The target is a phage tail assembly protein from Eubacteriales.

Target sequence: MEEKRTEKQETAVQEEAAPKRKNDWKVIRLSKAVMHMGNPVRELDLTGLDSLTLDDMTELYNLYEELGGTGTIMQESSLLFAKLVTQRLTGLTMETLGQIPAKDAVKLKNRLYRFFYMSV

Starting minibinder sequence: GLKKLKEFFKQLSKEELQKVLDAFYDVVDNWSDSQMEAFAGAFKYGTLEGIKVMKEGFLQAAEQRKNSKDKKLVELLKQSAEALEKEIKEQQ

Co-folded model of the target and the binder:
Amino acid sequence: MEEKRTEKQETAVQEEAAPKRKNDWKVIRLSKAVMHMGNPVRELDLTGLDSLTLDDMTELYNLYEELGGTGTIMQESSLLFAKLVTQRLTGLTMETLGQIPAKDAVKLKNRLYRFFYMSV
Amino acid sequence: GLKKLKEFFKQLSKEELQKVLDAFYDVVDNWSDSQMEAFAGAFKYGTLEGIKVMKEGFLQAAEQRKNSKDKKLVELLKQSAEALEKEIKEQQ
């Protein structure tokens, strides 16, 4: 079971061109486009999650605290932390990310929780 | 903790299992923080609360598709919930 899931996941993420990434659960389609630098954004590509390092996480936690994030037990489930991770992976500004619909923000947070706390 | 569910999943083809998991995770996408924490508890500790949340997730996935042409998927989602119900009864 784990071998089959890992093989499919790696094949979908690593092998080929961008079109297959749109079916990846790490690519989040927004229910409504948001504007970034005059361009509509319709999805958040979080496939870069697989490349995060310990240094990346340290920087994200430090920035979370600097921006007023408090000592929650599960920082990865915080909406603020989700914005910071998404900003690092997509290059979108905090202002742009603050405009995504609330239902999409809940989806984003839950998929990040899945990545950090579930066996993928 | 999830022995009965894992045993059921072993009986499914790759295609069937993928469809079941996709349907279940569509439900998970909309869960509250407390539901996500309970869910993690099922994986990490086999908690009864987490297993109950998972069972309701499979039932919700089946309900969302009750009018679907894919009757087999709906049946498999219900059977996933039944496997978890058996797990619940064994723990209490």
């Amino acid at each position: 079971m784990e071998e089959k899931r890992t093989e499919k996941q790696e094949t979908a993420v690593q092998e080929e061109a961008a079109p297959k990434r749109k079916n990846d659960w790490k690519v989040i389609r927004l229910s409504k486009a948001v504007m970034h630098m005059g361009n509509p954004v319709r999805e958040l590509d979080l496939t870069g999650l697989d490349s995060l390092t310990l240094d990346d996480m340290t920087e994200l936690y430090n920035l979370y605290e600097e921006l007023g994030g408090t000592g929650t037990i599960m920082q990865e489930s915080s909406l603020l932390f989700a914005k910071l991770v998404t900003q690092r992976l997509t290059g979108l500004t905090m202002e742009t990310l603050g405009q995504i619909p609330a239902k999409d923000a809940v989806k984003l947070k839950n998929r990040l929780y899945r990545f950090f706390y579930m066996s993928v | 903790g999830l022995k009965k569910l894992k045993e059921f999943f072993k009986q499914l083809s790759k295609e069937e299992l993928q469809k079941v998991l996709d349907a279940f995770y569509d439900v998970v996408d909309n869960w509250s923080d407390s539901q996500m924490e309970a869910f993690a508890g099922a994986f990490k500790y086999g908690t009864l609360e987490g297993i109950k949340v998972m069972k309701e997730g499979f039932l919700q996935a089946a309900e969302q598709r009750k009018n679907s042409k894919d009757k087999k998927l709906v049946e498999l989602l219900k059977q996933s919930a039944e496997a978890l119900e058996k797990e619940i009864k064994e723990q209490q």

Each outcome comes from judging the interface of a predicted structure, so structures and outcomes alike are computed rather than measured.

## Mutant 1

Problem: What does V28Q+D29H+E37S, spanning binder helices 2 and 3, do to the starting design, our first incumbent?

Solution: The predicted effect is negative. In the incumbent, Val28 and Asp29 make backbone hydrogen bonds with target Asn110, Asp29 also meets target Lys107 and forms a salt bridge with target Arg111, and Glu37 grazes target Met74 and Tyr113. The mutant has no reliable placement. Losing Asp29's charge may matter, but the mutations are not separated.

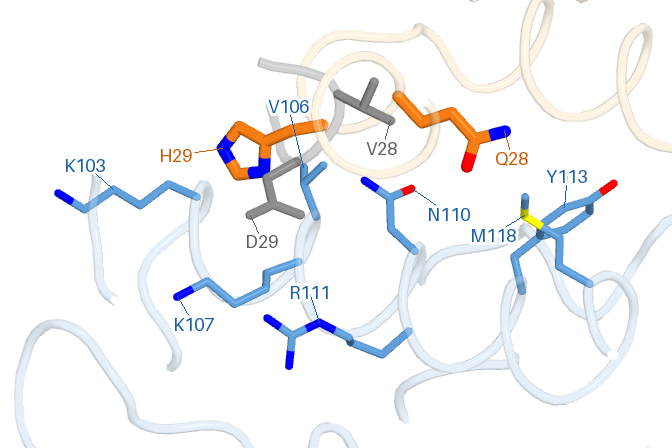
D29H and V28Q near target Lys107, Asn110 and Arg111, with old side chains gray, new ones orange and target residues blue. Only one of the repeated predictions is pictured each time, with dashes for its possible hydrogen bonds; the discussion ignores those that don't recur across predictions.

## Mutant 2

Problem: How does D29Y, in helix 2, fare alone?

Solution: Its predicted effect is negative, and the binding mode becomes uncertain. Tyrosine is bulky and neutral, so it cannot replace the salt bridge to target Arg111, and it probably suits positively charged target Lys107 less well.

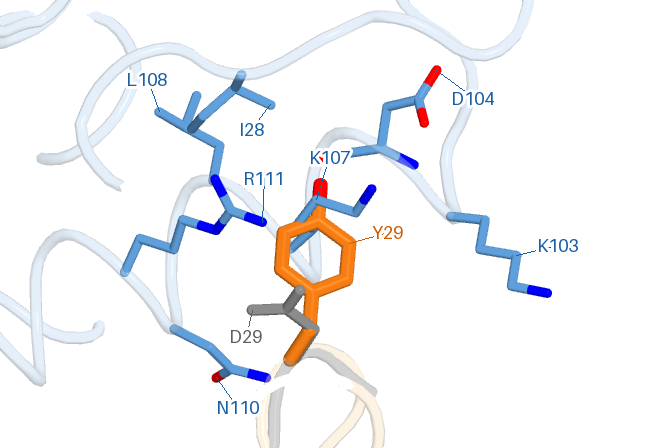
D29Y, laid onto the incumbent's pose, near target Lys107, Asn110 and Arg111.

## Mutant 3

Problem: What happens when D33E lengthens an acidic side chain in helix 3?

Solution: The effect is predicted to be negative. Binder Asp33 forms a salt bridge with target Lys109. Glutamate keeps the charge, yet the mutant cannot be placed confidently, suggesting that the extra length fits poorly.

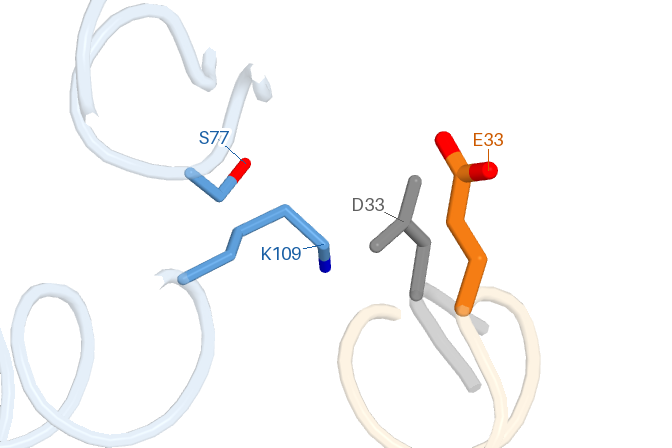
D33E beside target Ser77 and Lys109.

## Mutant 4

Problem: What comes of K10G in helix 1?

Solution: The predicted effect is neutral, and the incumbent stays. Binder Lys10 has no consistent target contact to lose, which may explain the tie, although the glycine mutant's pose is uncertain.

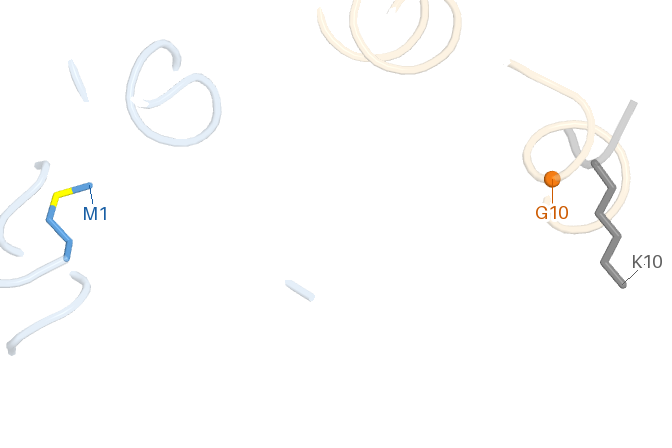
K10G with target Met1.

## Mutant 5

Problem: How does helix 2 respond to the smaller side chain of V28A?

Solution: The mutation has a negative predicted effect and leaves no dependable pose. Binder Val28 bonds to target Asn110 through its backbone, which alanine also has, so that contact does not explain the result.

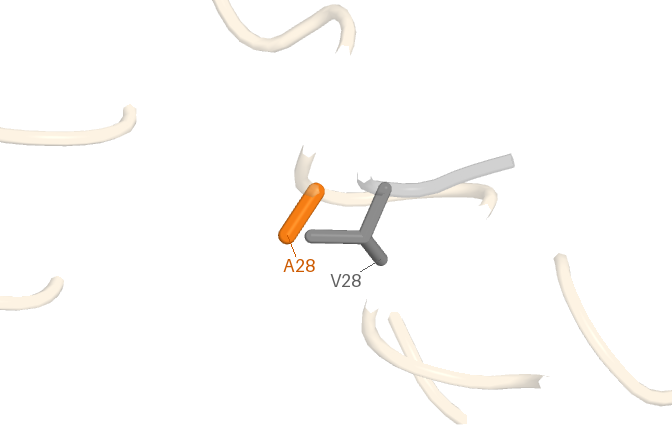
V28A, with no target residue close enough to draw.

## Mutant 6

Problem: What does V28R+A40I do by enlarging side chains in helices 2 and 3?

Solution: The predicted effect is negative. In the incumbent, Val28 bonds to target Asn110 and Ala40 rests against target Tyr113, while the mutant's placement is unresolved. Isoleucine might crowd that ring, or arginine might be repelled by the positively charged target helix.

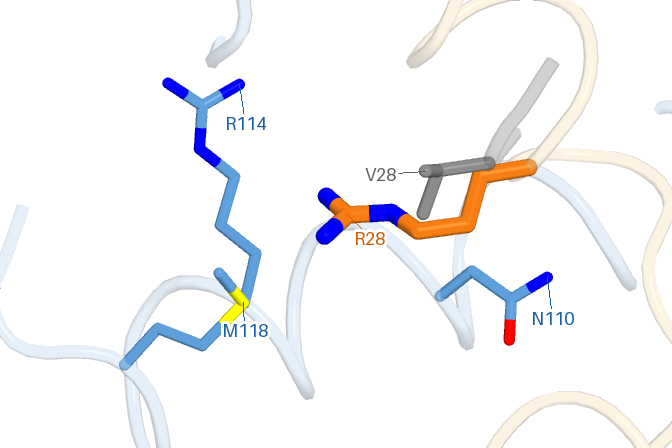
V28R near target Asn110, Arg114 and Met118.

## Mutant 7

Problem: What does Y25W do by enlarging an aromatic side chain in helix 2?

Solution: The predicted effect is positive, and this mutant becomes the incumbent. Binder Trp25 lies against target Arg114, as tyrosine does before the swap, and the pose shifts. The broader indole ring plausibly gives arginine's long chain and flat, charged tip more surface to rest on.

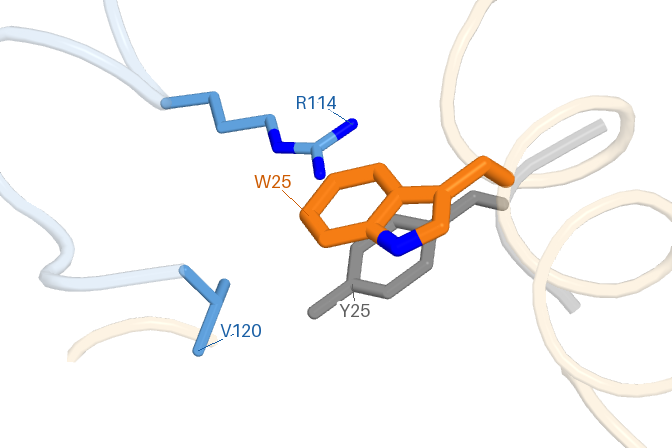
Y25W beside target Arg114 and Val120.

## Mutant 8

Problem: How does D29L+K44I, replacing charges in helices 2 and 3 with hydrophobic groups, compare with the new incumbent?

Solution: Its predicted effect is strongly negative, with no convincing pose. Binder Lys44 only brushes target Tyr117, whereas binder Asp29 pairs with target Arg111. Leucine cannot make that salt bridge and is the likelier cause, though K44I may contribute.

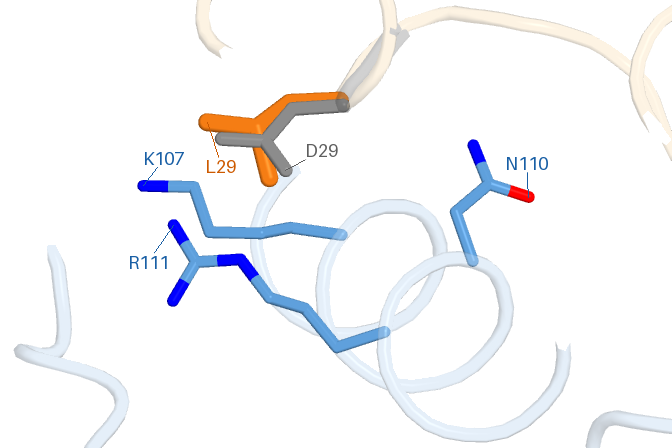
D29L, laid onto the incumbent's pose, near target Lys107, Asn110 and Arg111.

## Mutant 9

Problem: What follows from W25Y+W31H+M36Y, across helix 2, helix 3 and their connecting loop?

Solution: A large negative effect is predicted, and the pose is unreliable. The mutant gives up the favored tryptophan against target Arg114. It also replaces binder Trp31, whose backbone bonds to target Asn110, and binder Met36, which nestles against target Asn110 and Tyr113. A rigid tyrosine may fit there less easily than flexible methionine.

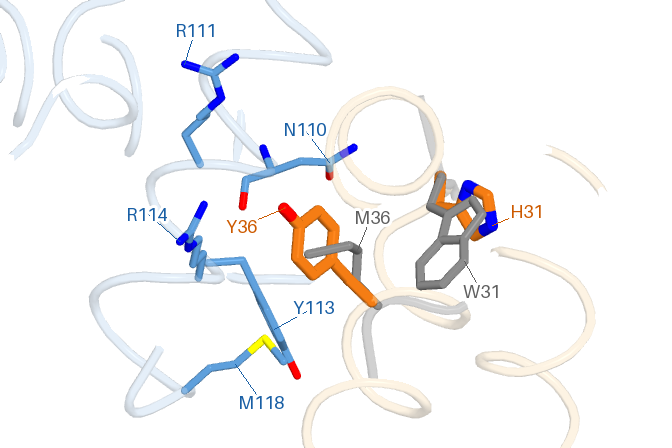
M36Y and W31H, laid onto the incumbent's pose, near target Asn110, Tyr113 and Arg114.

## Mutant 10

Problem: Where does V28M+N30R+E37D, in helices 2 and 3, leave the design?

Solution: The predicted effect is strongly negative. Binder Val28 bonds to target Asn110, while binder Asn30 and Glu37 merely skim target Asn110 and Tyr113, respectively. The mutant has no trustworthy pose, and these contacts identify no single cause, although another arginine near the basic target helix could be unfavorable.

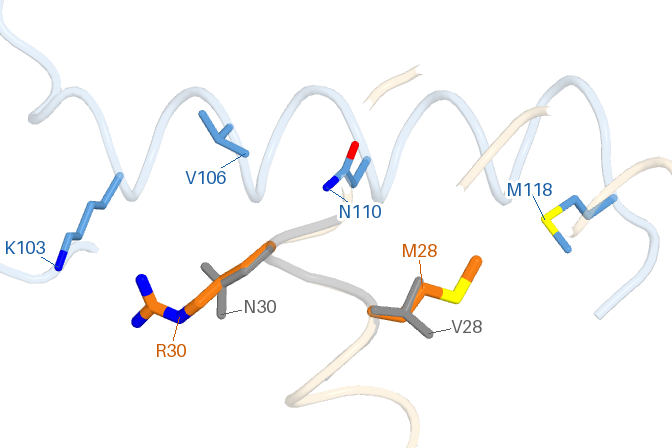
V28M and N30R, laid onto the incumbent's pose, near target Lys103, Val106 and Asn110.

## Mutant 11

Problem: What does D29E do, keeping the charge in helix 2 while extending its reach?

Solution: The predicted effect is large and negative, and the binder loses its well-defined placement. Charge alone is apparently insufficient. Aspartate's shorter side chain probably lets it pair with target Arg111 while staying snug against target Lys107 and Asn110.

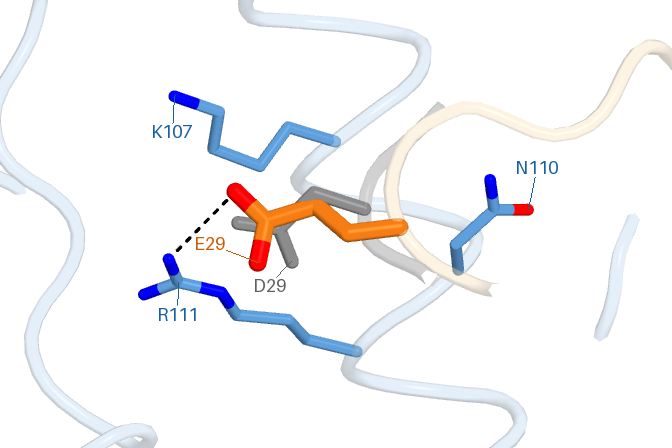
D29E beside target Lys107, Asn110 and Arg111.

## Mutant 12

Problem: How does W31Q+E37T, in the loop and helix 3, fare?

Solution: Its predicted effect is negative. Binder Gln31 keeps the backbone bond to target Asn110, and Thr37, like glutamate, hardly reaches target Tyr113. The pose shifts, however: binder Trp25 gains target Met118, but binder Val28 loses its bond to Asn110 and binder Ala40 its packing against Tyr113. Those losses may outweigh the gain.

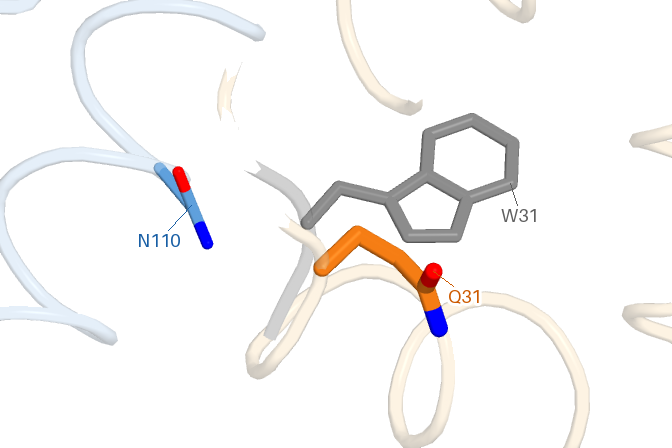
W31Q beside target Asn110.

## Mutant 13

Problem: What happens when D33N+E37H removes two negative charges from helix 3?

Solution: A positive effect is predicted, and both mutations join Y25W in the incumbent. In a shifted pose, binder Asn33 trades the salt bridge for hydrogen bonds to target Lys109 and the backbone of target Ser77. Binder His37 turns a glancing contact into packing against target Met74 and Tyr113, also hydrogen bonding to the latter. Asparagine preserves aspartate's length and histidine adds a ring, so either or both could help.

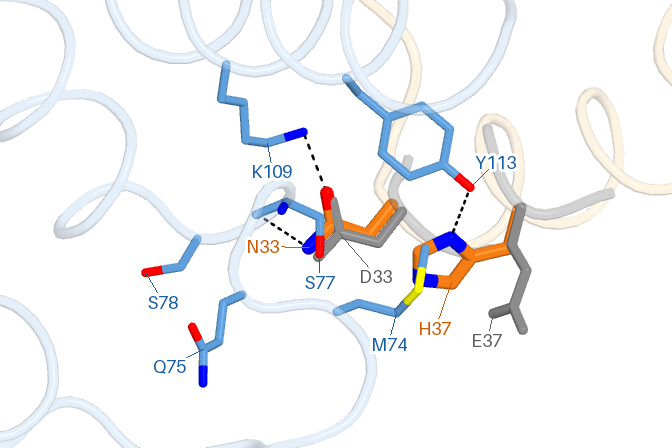
D33N and E37H near target Met74, Ser77, Lys109 and Tyr113.

## Mutant 14

Problem: How does D29E+N30D+F43V, in helices 2 and 3, compare with this incumbent?

Solution: The predicted effect is strongly negative, with no clear binding mode. D29E, already harmful alone, again alters the partner of target Arg111. Binder Asn30 only grazes target Val106 and Asn110, but binder Phe43 covers target Met118 and Val120, which a small valine may struggle to reach.

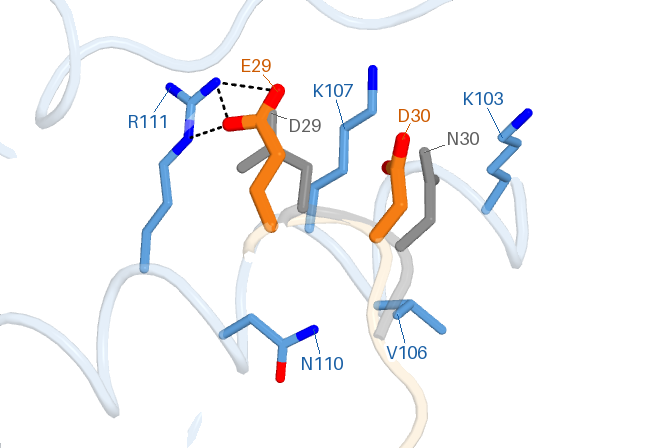
D29E and N30D near target Val106, Lys107, Asn110 and Arg111.

## Mutant 15

Problem: What comes of K14E+F39L+K44Q, also in helices 2 and 3?

Solution: The predicted effect is strongly positive, and all three enter the incumbent. Binder Leu39 keeps phenylalanine's hydrophobic contact with target Met118. Binder Gln44 hydrogen bonds to the backbone of target Tyr117, a residue lysine only brushes, while position 14 has no consistent contact either way.

As the pose shifts, binder Trp25 gains target Met118 and binder His37 loses its hydrogen bond to target Tyr113. The new bond and packing could explain the gain, but no mutation can take sole credit.

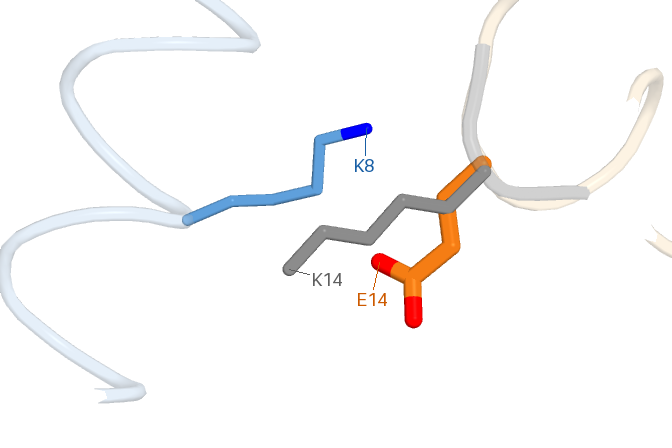
K14E with target Lys8, the old binder laid onto the new pose.

## Mutant 16

Problem: What does S13W do by putting a large ring in a binder loop?

Solution: The predicted effect is neutral, so the incumbent keeps Ser13. The pose moves, but neither serine nor tryptophan engages the target consistently, so the added surface seems to go unused.

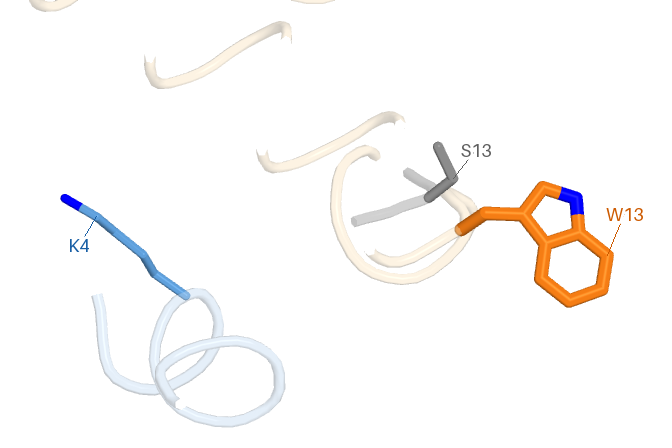
S13W with target Lys4.

## Mutant 17

Problem: How does D29E+L39S+A40L, in helices 2 and 3, fare?

Solution: A large negative effect is predicted, and no reliable pose emerges. Besides repeating the unfavorable glutamate at the target Arg111 contact, it swaps a hydrophobic partner of target Met118 for polar serine and adds bulk where binder Ala40 meets target Tyr113. Any of these could contribute.

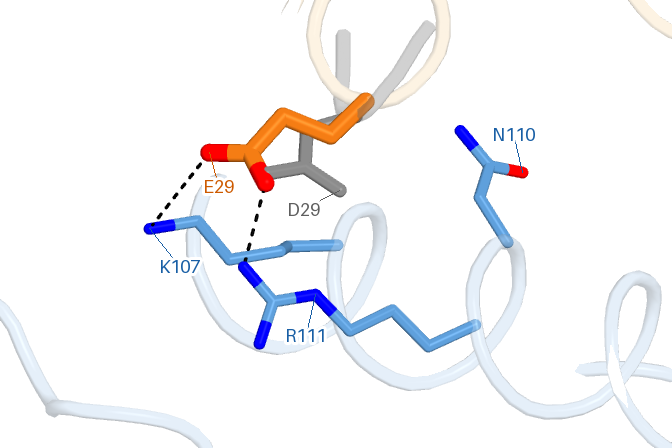
D29E near target Lys107, Asn110 and Arg111.

## What this target wants

The best design carries K14E+Y25W+D33N+E37H+F39L+K44Q. Its interface is confidently modelled, and the combined predicted effect relative to the start is strongly positive.

Final sequence: GLKKLKEFFKQLSEEELQKVLDAFWDVVDNWSNSQMHALAGAFQYGTLEGIKVMKEGFLQAAEQRKNSKDKKLVELLKQSAEALEKEIKEQQ

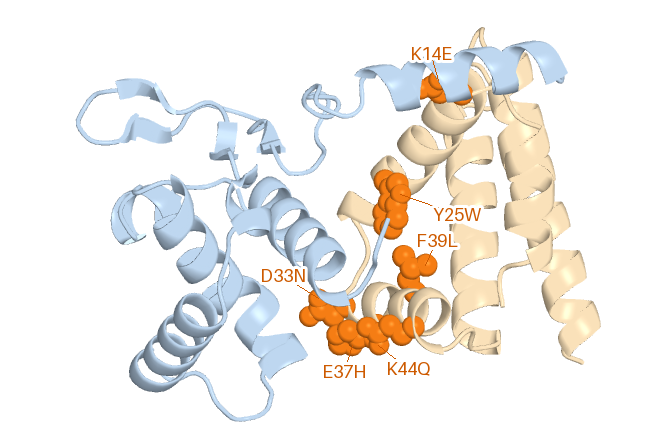
The whole final complex, with the target pale blue, the binder pale orange and side chains that differ from the start as orange spheres.

The predictions favor a binder that follows the target helix from Lys107 to Tyr117 and covers neighboring Met118. The clearest preference is for aspartate at binder position 29, paired with target Arg111, since every mutant replacing it fares worse. Binder Val28, Asp29 and Trp31 hold target Asn110 through backbone bonds, and even so valine is preferred to alanine at 28.

Packing surrounds this polar center. The favored binder sets a broad ring, Trp25, against target Arg114 and Met118, with its hydrophobic Leu39 and Phe43 also on Met118. Its flexible Met36, aromatic His37 and small Ala40 gather around target Tyr113. Its neutral amides, Asn33 and Gln44, bond to target Lys109 and the backbone of target Tyr117, respectively. Support for these helix 3 choices comes from contacts and combined mutations, so their individual value is less certain.

The predictions argue against glutamate at binder positions 29 and 33 and, more tentatively, against extra bulk at 36 or 40 and small side chains at 39 or 43. The single mutations at 10 and 13, which lack steady target contacts, bring no predicted benefit.